# Mutating a minibinder against a Fromanvirus minor tail protein

The binder covers a surface of loops and short stretches of strand on the minor tail protein of an unclassified Fromanvirus, where aromatic side chains lie among polar and charged ones. The target sequence may represent a single domain.

Target sequence: MRLRGIPPAGPALSYVGRPEGKFHGTAKPLVSSLSDPRLRGTNLLQNADFSDISYWQLPFPDKQVYDFTEGRRSPGSIKIGPAASDNLWFGGQIVPATPGEELYLSVWAKHSGIGIYAGISLAIALFADAEGAQFIDTPTLTNLPAVDQPIDWTQITARYVVGPNVHGVAFVPALFAISGTAWFDEAWMSRVSYPNPTKLK

Starting minibinder, 79 residues: MTLFDVLFAYGEKLRAEGFEFKGRFHAHGDSINVFRHPDTGTAIELIQQAEDKYVVAFFDKDDNETRRVPYTAEEVVNL

Here is the predicted structure of the unmutated complex.
């Protein structure tokens, strides 16, 4: 039985953080113990099924709406489009973070055909403070490259080890396209924890 | 000239050479547009740092950067 709100295990495509001059594209997938649902923790995101109009900031209100007729498993999603060359991100849930924590992120997305050189991404916004006042960066953790044909609900997942100057984070899905529409559902972010970590040696 | 204008101009030339677009990533305030050649394993990053400030970075099959060239948007579209 799959627990409510816990995404399926396994990475799809992930960004691996890098020093200057390192390739930004897909590295080898990390071998992950996150297939065990006990290691994924509890969802840090409110309204993660988009069932009402609360908690999420939608910076492009003419392009971003709650769609209560669409959803991966039940009605309720964020609809973004028609796209018009903007980076159509959403988010706004600042969560306290501690350097060295490991985070697991997941979202499901579908699209109507968004064109070549487009994509759907999952990024993490990084802040020096827990309240999100001191922005650092918003690295893309993973993406789903575009195709010109519609796709049905597809999961993208990522992990992120919190950096030494990071004390706040936010979950940031986005559409990058000049045409088409995308939907997002089943958002997830959690702290990875291990039962009995001292027994691992 | 927008990033998508540059992508449609330069990206089509890369695709004609056998490269595939692998996605867009953001890091350090840059938009990083990744192309990989499935047969040779080499890669190219088209990096937009500002509206008219681009970098084209070249990578070998082991993801080591071998070359990096700054360009304007107009220079990229004419490569």
């Amino acid at each position: 039985m799959r627990l409510r709100g816990i995404p399926p295990a396994g990475p799809a495509l992930s960004y691996v953080g890098r020093p200057e001059g390192k390739f930004h594209g897909t590295a080898k997938p990390l071998v992950s113990s996150l297939s065990d649902p006990r290691l994924r923790g509890t969802n840090l995101l409110q309204n993660a099924d988009f069932s009402d109009i609360s908690y999420w900031q939608l910076p492009f209100p003419d392009k971003q709406v709650y769609d209560f007729t669409e959803g991966r498993r039940s009605p309720g999603s964020i609809k973004i489009g028609p796209a018009a060359s903007d980076n159509l991100w959403f988010g706004g849930q600042i969560v306290p973070a501690t350097p060295g924590e490991e985070l697991y992120l997941s979202v499901w997305a579908k699209h109507s055909g968004i064109g070549i050189y487009a994509g759907i991404s999952l990024a993490i916004a990084l802040f020096a403070d827990a309240e999100g006042a001191q922005f650092i960066d918003t690295p893309t953790l993973t993406n789903l490259p575009a195709v010109d044909q519609p796709i049905d609900w597809t999961q993208i997942t990522a992990r992120y080890v919190v950096g030494p100057n990071v004390h706040g984070v936010a979950f940031v899905p986005a559409l990058f396209a000049i045409s088409g529409t995308a939907w997002f559902d089943e958002a997830w972010m959690s702290r990875v924890s291990y039962p009995n970590p001292t027994k691992l040696k | 000239m927008t990033l998508f204008d540059v992508l449609f101009a330069y990206g089509e030339k890369l695709r004609a050479e056998g490269f595939e677009f692998k996605g867009r990533f953001h890091a350090h305030g840059d938009s990083i547009n990744v192309f990989r050649h499935p047969d040779t394993g080499t890669a190219i990053e088209l990096i937009q740092q500002a509206e008219d400030k681009y970098v084209v970075a070249f990578f070998d099959k082991d993801d080591n950067e071998t070359r990096r060239v700054p360009y304007t948007a107009e220079e990229v579209v004419n490569l």

All structures and binding changes described here are computed predictions, not laboratory measurements. Each round mutates the parent sequence, meaning the best design so far, and is compared with it.

## The first helix and the sheet

Round 1. If the binder undergoes Phe4Tyr, its complex with the target is predicted to form more readily. In the first helix, Phe4 lies against target Ser85, Tyr117, Ala118, Ala177 and Ile178. Tyrosine keeps the Tyr117 and Ile178 contacts and adds hydrogen bonds to Asp86 and the Tyr117 backbone, so its hydroxyl probably suits this partly polar site. Tyr4 is carried forward.

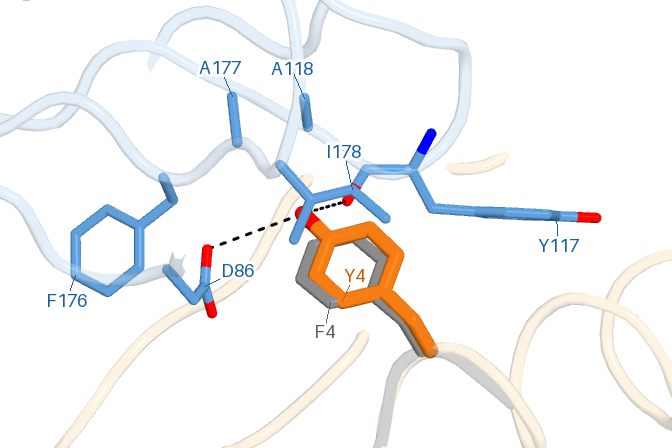
Phe4Tyr near target Asp86, Tyr117 and Ile178, with the old binder laid onto the new pose (old side chain gray, new orange, target residues blue). These views use one predicted model apiece and draw its polar contacts as dashes; the text follows the consensus of the predictions, so the two can differ.

Round 2. Bearing Phe21Ile and Glu45Pro, the binder is predicted to bind far less strongly. In the parent, Phe21 of the first strand meets target Tyr117, and Glu45 of the third forms a salt bridge with target Arg18. The variant cannot be placed reliably. Losing the ring, losing the charge or disrupting a strand with proline could each contribute. The parent stands.

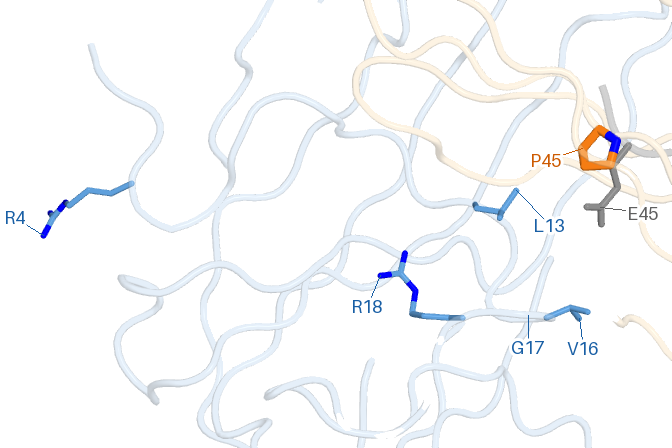
Glu45Pro near target Val16, Gly17 and Arg18.

Round 3. Computationally, the binder carrying Phe25His binds comparably to the parent. This first-strand residue touches target Thr140 and Asn143. Histidine retains the Thr140 contact and hydrogen bonds to Asn143 and the target His24 backbone, gains that may be offset by the cost of shedding water. Phe25 stays.

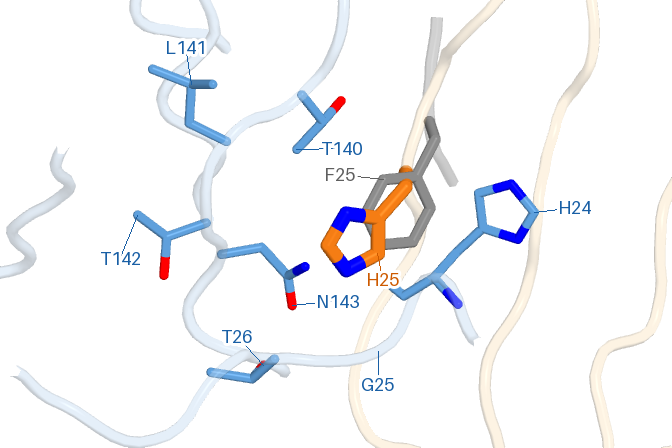
Phe25His near target His24, Thr140 and Asn143.

## Around target Tyr117

Round 4. With Glu12Asp and Arg24Val in place, predicted binding falls. Helical Asp12 preserves the glutamate's hydrogen bonds to target Tyr117. On the first strand, Val24 still touches target Phe176, and its backbone bonds to Asn143, but arginine's salt bridge with Asp86 and hydrogen bond to the Tyr117 backbone are gone. The binder moves, and its Tyr4 also loses Asp86. These losses suggest arginine matters, although neither mutation is tested alone. Both are dropped.

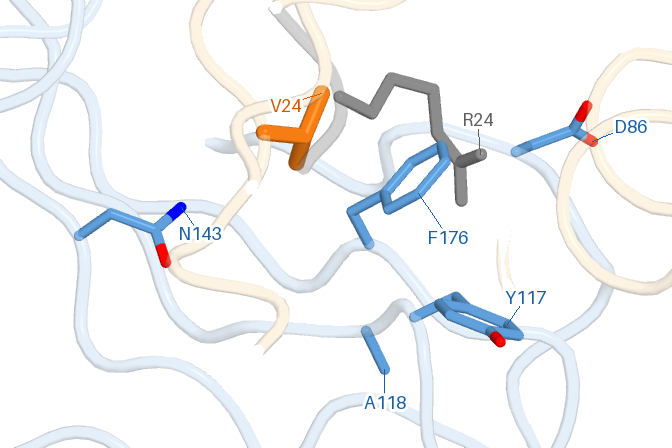
Arg24Val near target Asp86, Tyr117, Asn143 and Phe176.

Round 5. The Phe21Met, Arg24Phe variant loses much of its predicted affinity. No trustworthy complex emerges, so the new contacts are unknown. The pair removes both the ring beside target Tyr117 and the charge facing target Asp86, and either could matter. The parent is unchanged.

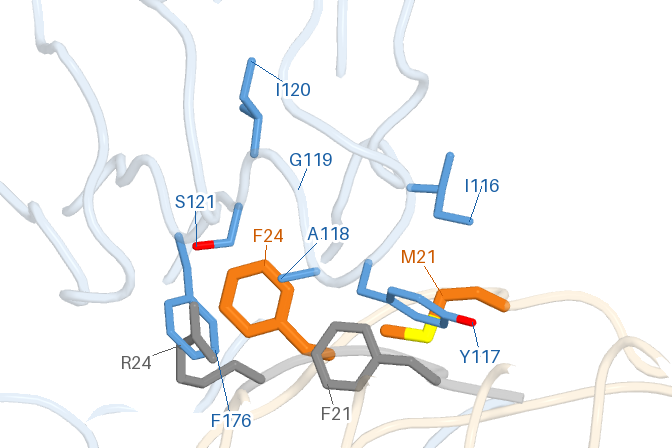
Arg24Phe and Phe21Met near target Ile116, Tyr117 and Phe176.

Round 6. Per the model, Glu12Asp with Lys22Arg probably enhances recognition of the target. Asp12 again keeps the hydrogen bonds to target Tyr117, while Arg22 in the first strand, like the lysine, only grazes target Asn143 and Pro145. The binder resettles, bringing its Ala43, Glu45 and Phe59 against target Val16. That may explain the gain, but neither mutation can be credited separately. Both enter the parent sequence.

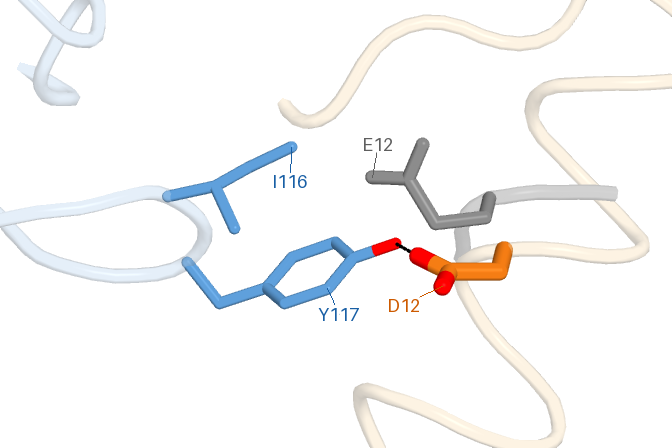
Glu12Asp beside target Ile116 and Tyr117.

## The sheet face, the helix and the strand pairing

Round 7. If the binder undergoes Ile32Arg, the complex is expected to form about as readily. Ile32, on the second strand, makes only marginal contact with target Leu13 and Tyr15. Arginine puts a positive charge near target Arg18; the binder shifts, losing the Val16 contacts while its Ala27 reaches target Pro139. The level outcome suggests a tolerant position and casts doubt on the importance of Val16. Ile32 is retained.

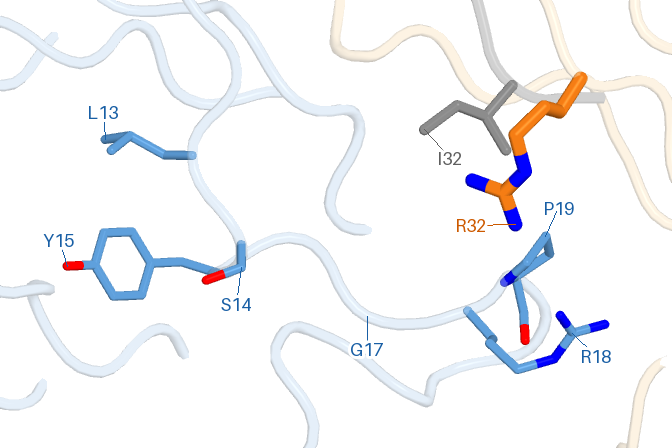
Ile32Arg near target Leu13, Tyr15 and Arg18.

Round 8. Bearing Gly11Trp, the binder is modelled as binding far less strongly. The backbone of Gly11, in the first helix, hydrogen bonds to target Tyr117, and the variant yields no dependable arrangement. Glycine probably leaves room for the tyrosine to approach the helix, room that a bulky indole would fill. Gly11 stays.

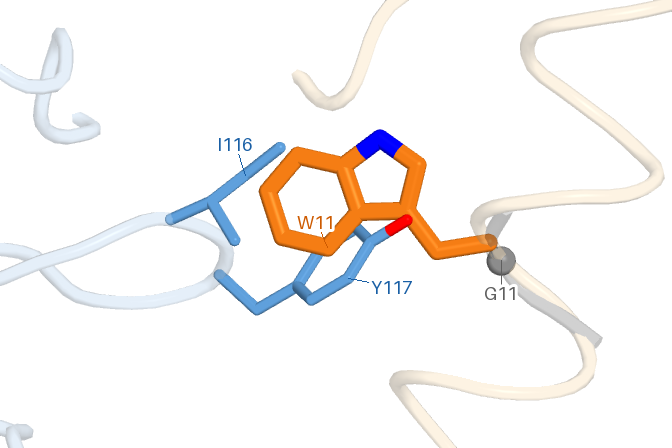
Gly11Trp beside target Ile116 and Tyr117, with the variant laid onto the earlier design's pose.

Round 9. Computationally, the binder carrying His26Leu compares favorably with the parent. Both residues pair the first strand with target Thr140 through backbone hydrogen bonds, and both touch target Phe176. The unchanged contacts do not explain the gain, though nonpolar leucine may be easier to bury against that ring. Leu26 is carried forward.

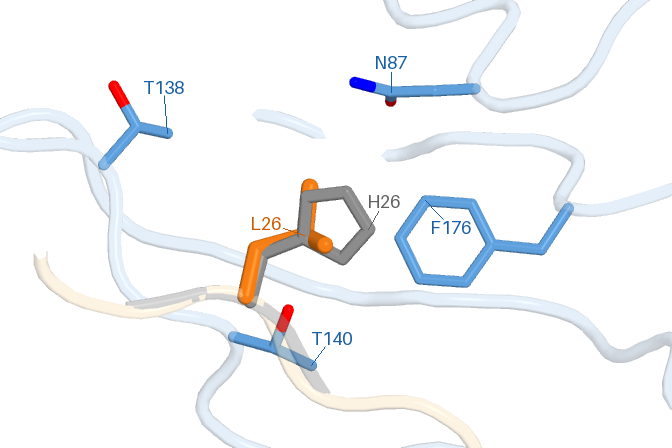
His26Leu near target Thr140 and Phe176.

## The Tyr117 and Pro145 region of the target

Round 10. With Phe21Asp and Arg22Ser in place, predicted binding falls sharply. Phe21 now spans target Tyr117 and Pro145, whereas aspartate reaches only Tyr117. Ser22 remains as peripheral as the arginine. The binder is displaced, and its Tyr4 loses the hydrogen bonds to target Asp86 and Tyr117. A charge between two rings is a plausible cause, though the mutations are not separated. Neither is kept.

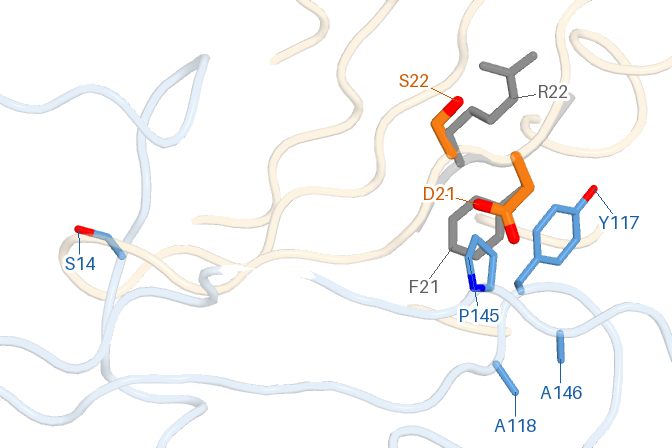
Phe21Asp and Arg22Ser near target Tyr117 and Pro145.

Round 11. The Phe21Val variant suffers a large loss of predicted affinity. Valine touches target Tyr117 but not Pro145. As the binder moves, its Tyr4 and Arg24 lose their bonds to the Tyr117 backbone, and its Phe8 leaves target Ile116. This single mutation shows that being hydrophobic is not enough here; the large ring probably braces the surrounding contacts. Phe21 stays.

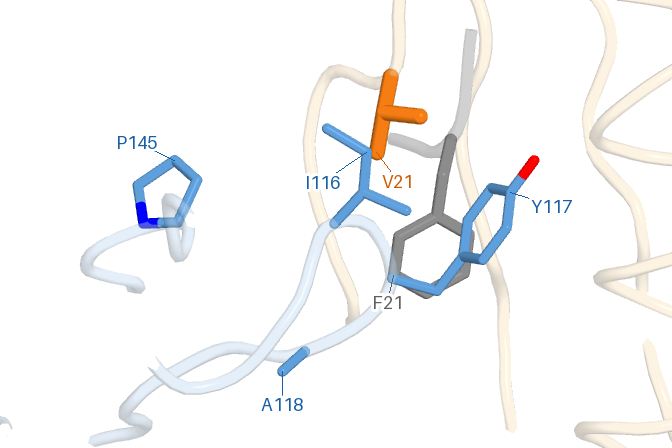
Phe21Val near target Ile116, Tyr117 and Pro145.

Round 12. Per the model, Arg15Gln probably leaves recognition intact. Arg15, in the first helix, rests against target Ile116 and Tyr117. Glutamine gives up Ile116 but hydrogen bonds to Tyr117, an apparently even exchange suggesting that the charge is dispensable. The parent keeps Arg15.

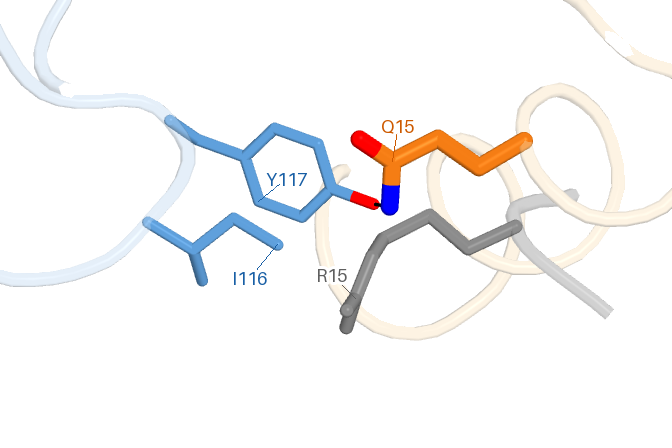
Arg15Gln beside target Ile116 and Tyr117.

Round 13. If the binder undergoes Arg22Met, the complex should, by prediction, form about as readily. Arginine only brushes target Pro145, and methionine is similarly loose beside Pro145 and Asn143. Binder Val34 loses target Tyr15 without evident cost. Position 22 seems not to need a positive charge, but the parent stands.

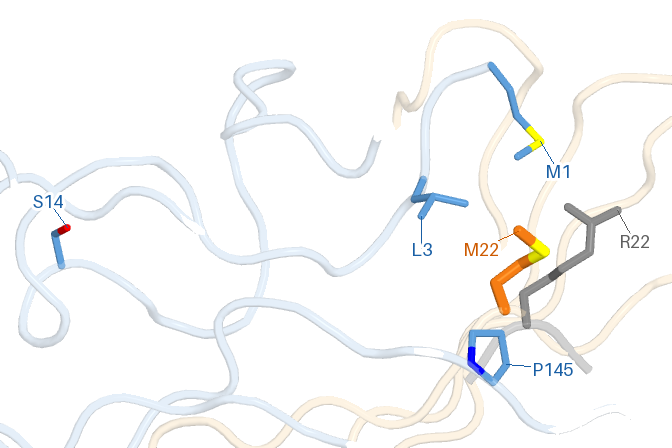
Arg22Met near target Ser14 and Pro145.

Round 14. Bearing Phe21Met and Arg24Tyr, the binder is predicted to bind much less strongly. Met21 keeps target Tyr117 but loses Pro145. Tyr24 lies against target Asn87 and Phe176, without arginine's links to Asp86, Tyr117 and Asn143. In the shifted complex, binder Leu3 and Leu7 reach Phe176, but Tyr4 loses Asp86. The added nonpolar contacts apparently cannot compensate, and the loss cannot be divided between the mutations. Both are discarded.

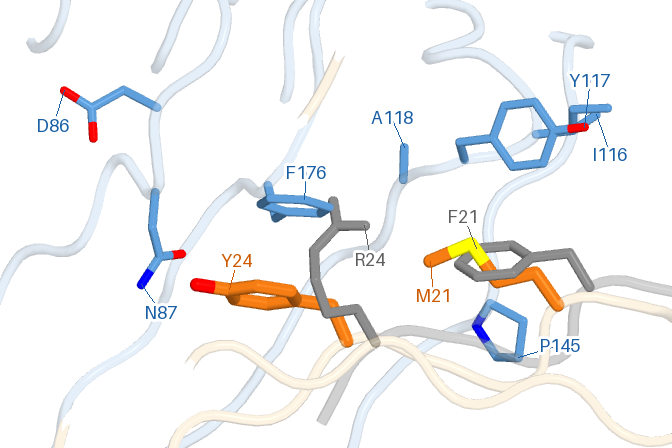
Arg24Tyr and Phe21Met near target Asp86, Asn87, Tyr117, Pro145 and Phe176.

## Beside target Arg18 and Lys22

Round 15. Computationally, the binder carrying Phe59Leu performs comparably to the parent. Phe59, on the fourth strand, lies against target Arg18, which leucine scarcely reaches. Aromatic rings can interact well with arginine, but this one seems to add little. Phe59 is retained.

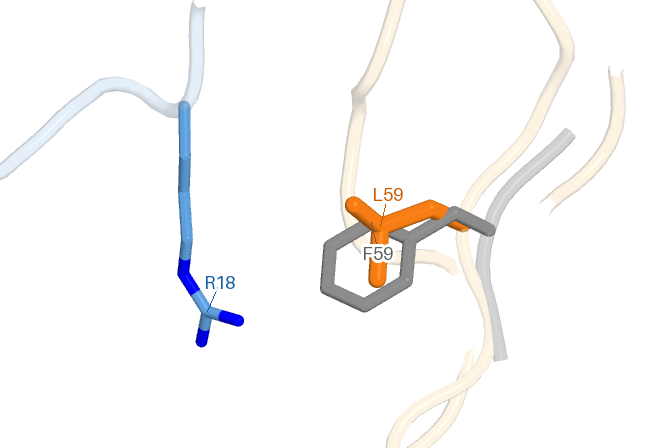
Phe59Leu beside target Arg18.

Round 16. With His28Asn in place, predicted binding stays level. This loop histidine touches target Lys22 and hydrogen bonds to its backbone. Asparagine keeps only the bond from its own backbone to target Asp137, and binder Phe25 and Val34 move off target Tyr15. The lost contacts appear secondary. His28 stays.

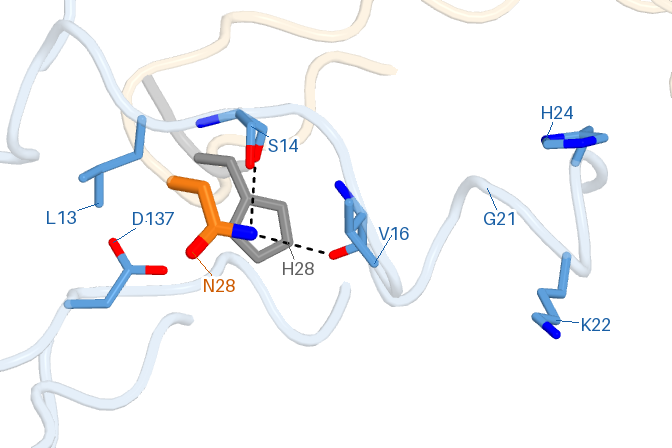
His28Asn near target Lys22, His24 and Asp137.

## What the target wants from a binder

The best design is that of round 9, carrying Phe4Tyr, Glu12Asp, Lys22Arg and His26Leu. It is predicted to bind far better than the starting design, with a confidently modelled interface.

Final sequence: MTLYDVLFAYGDKLRAEGFEFRGRFLAHGDSINVFRHPDTGTAIELIQQAEDKYVVAFFDKDDNETRRVPYTAEEVVNL

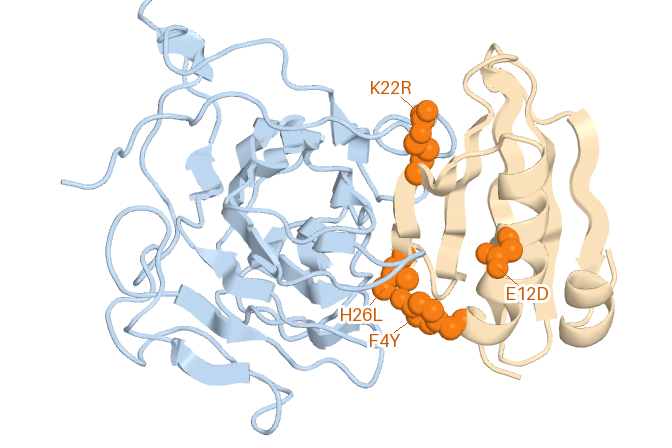
The final complex, with the target pale blue, the binder pale orange and side chains that differ from the start as orange spheres.

The predictions favor a binder that surrounds target Tyr117. On the helix, this means a tyrosine at position 4 that also reaches target Asp86, glycine at 11 to leave space, and a hydrogen-bonding residue such as aspartate at 12. On the first strand, they favor phenylalanine at 21 between target Tyr117 and Pro145, and leucine at 26 against target Phe176, with its backbone paired to Thr140. Arginine at 24, linking target Asp86 and the Tyr117 backbone, also appears valuable, although it is only ever replaced alongside another mutation.

Binder positions 15, 22, 25, 28, 32 and 59 each tolerate the single mutation tried. The predictions argue against bulk at 11, a smaller side chain at 21 and, less certainly, loss of the charge at 24 or proline at 45.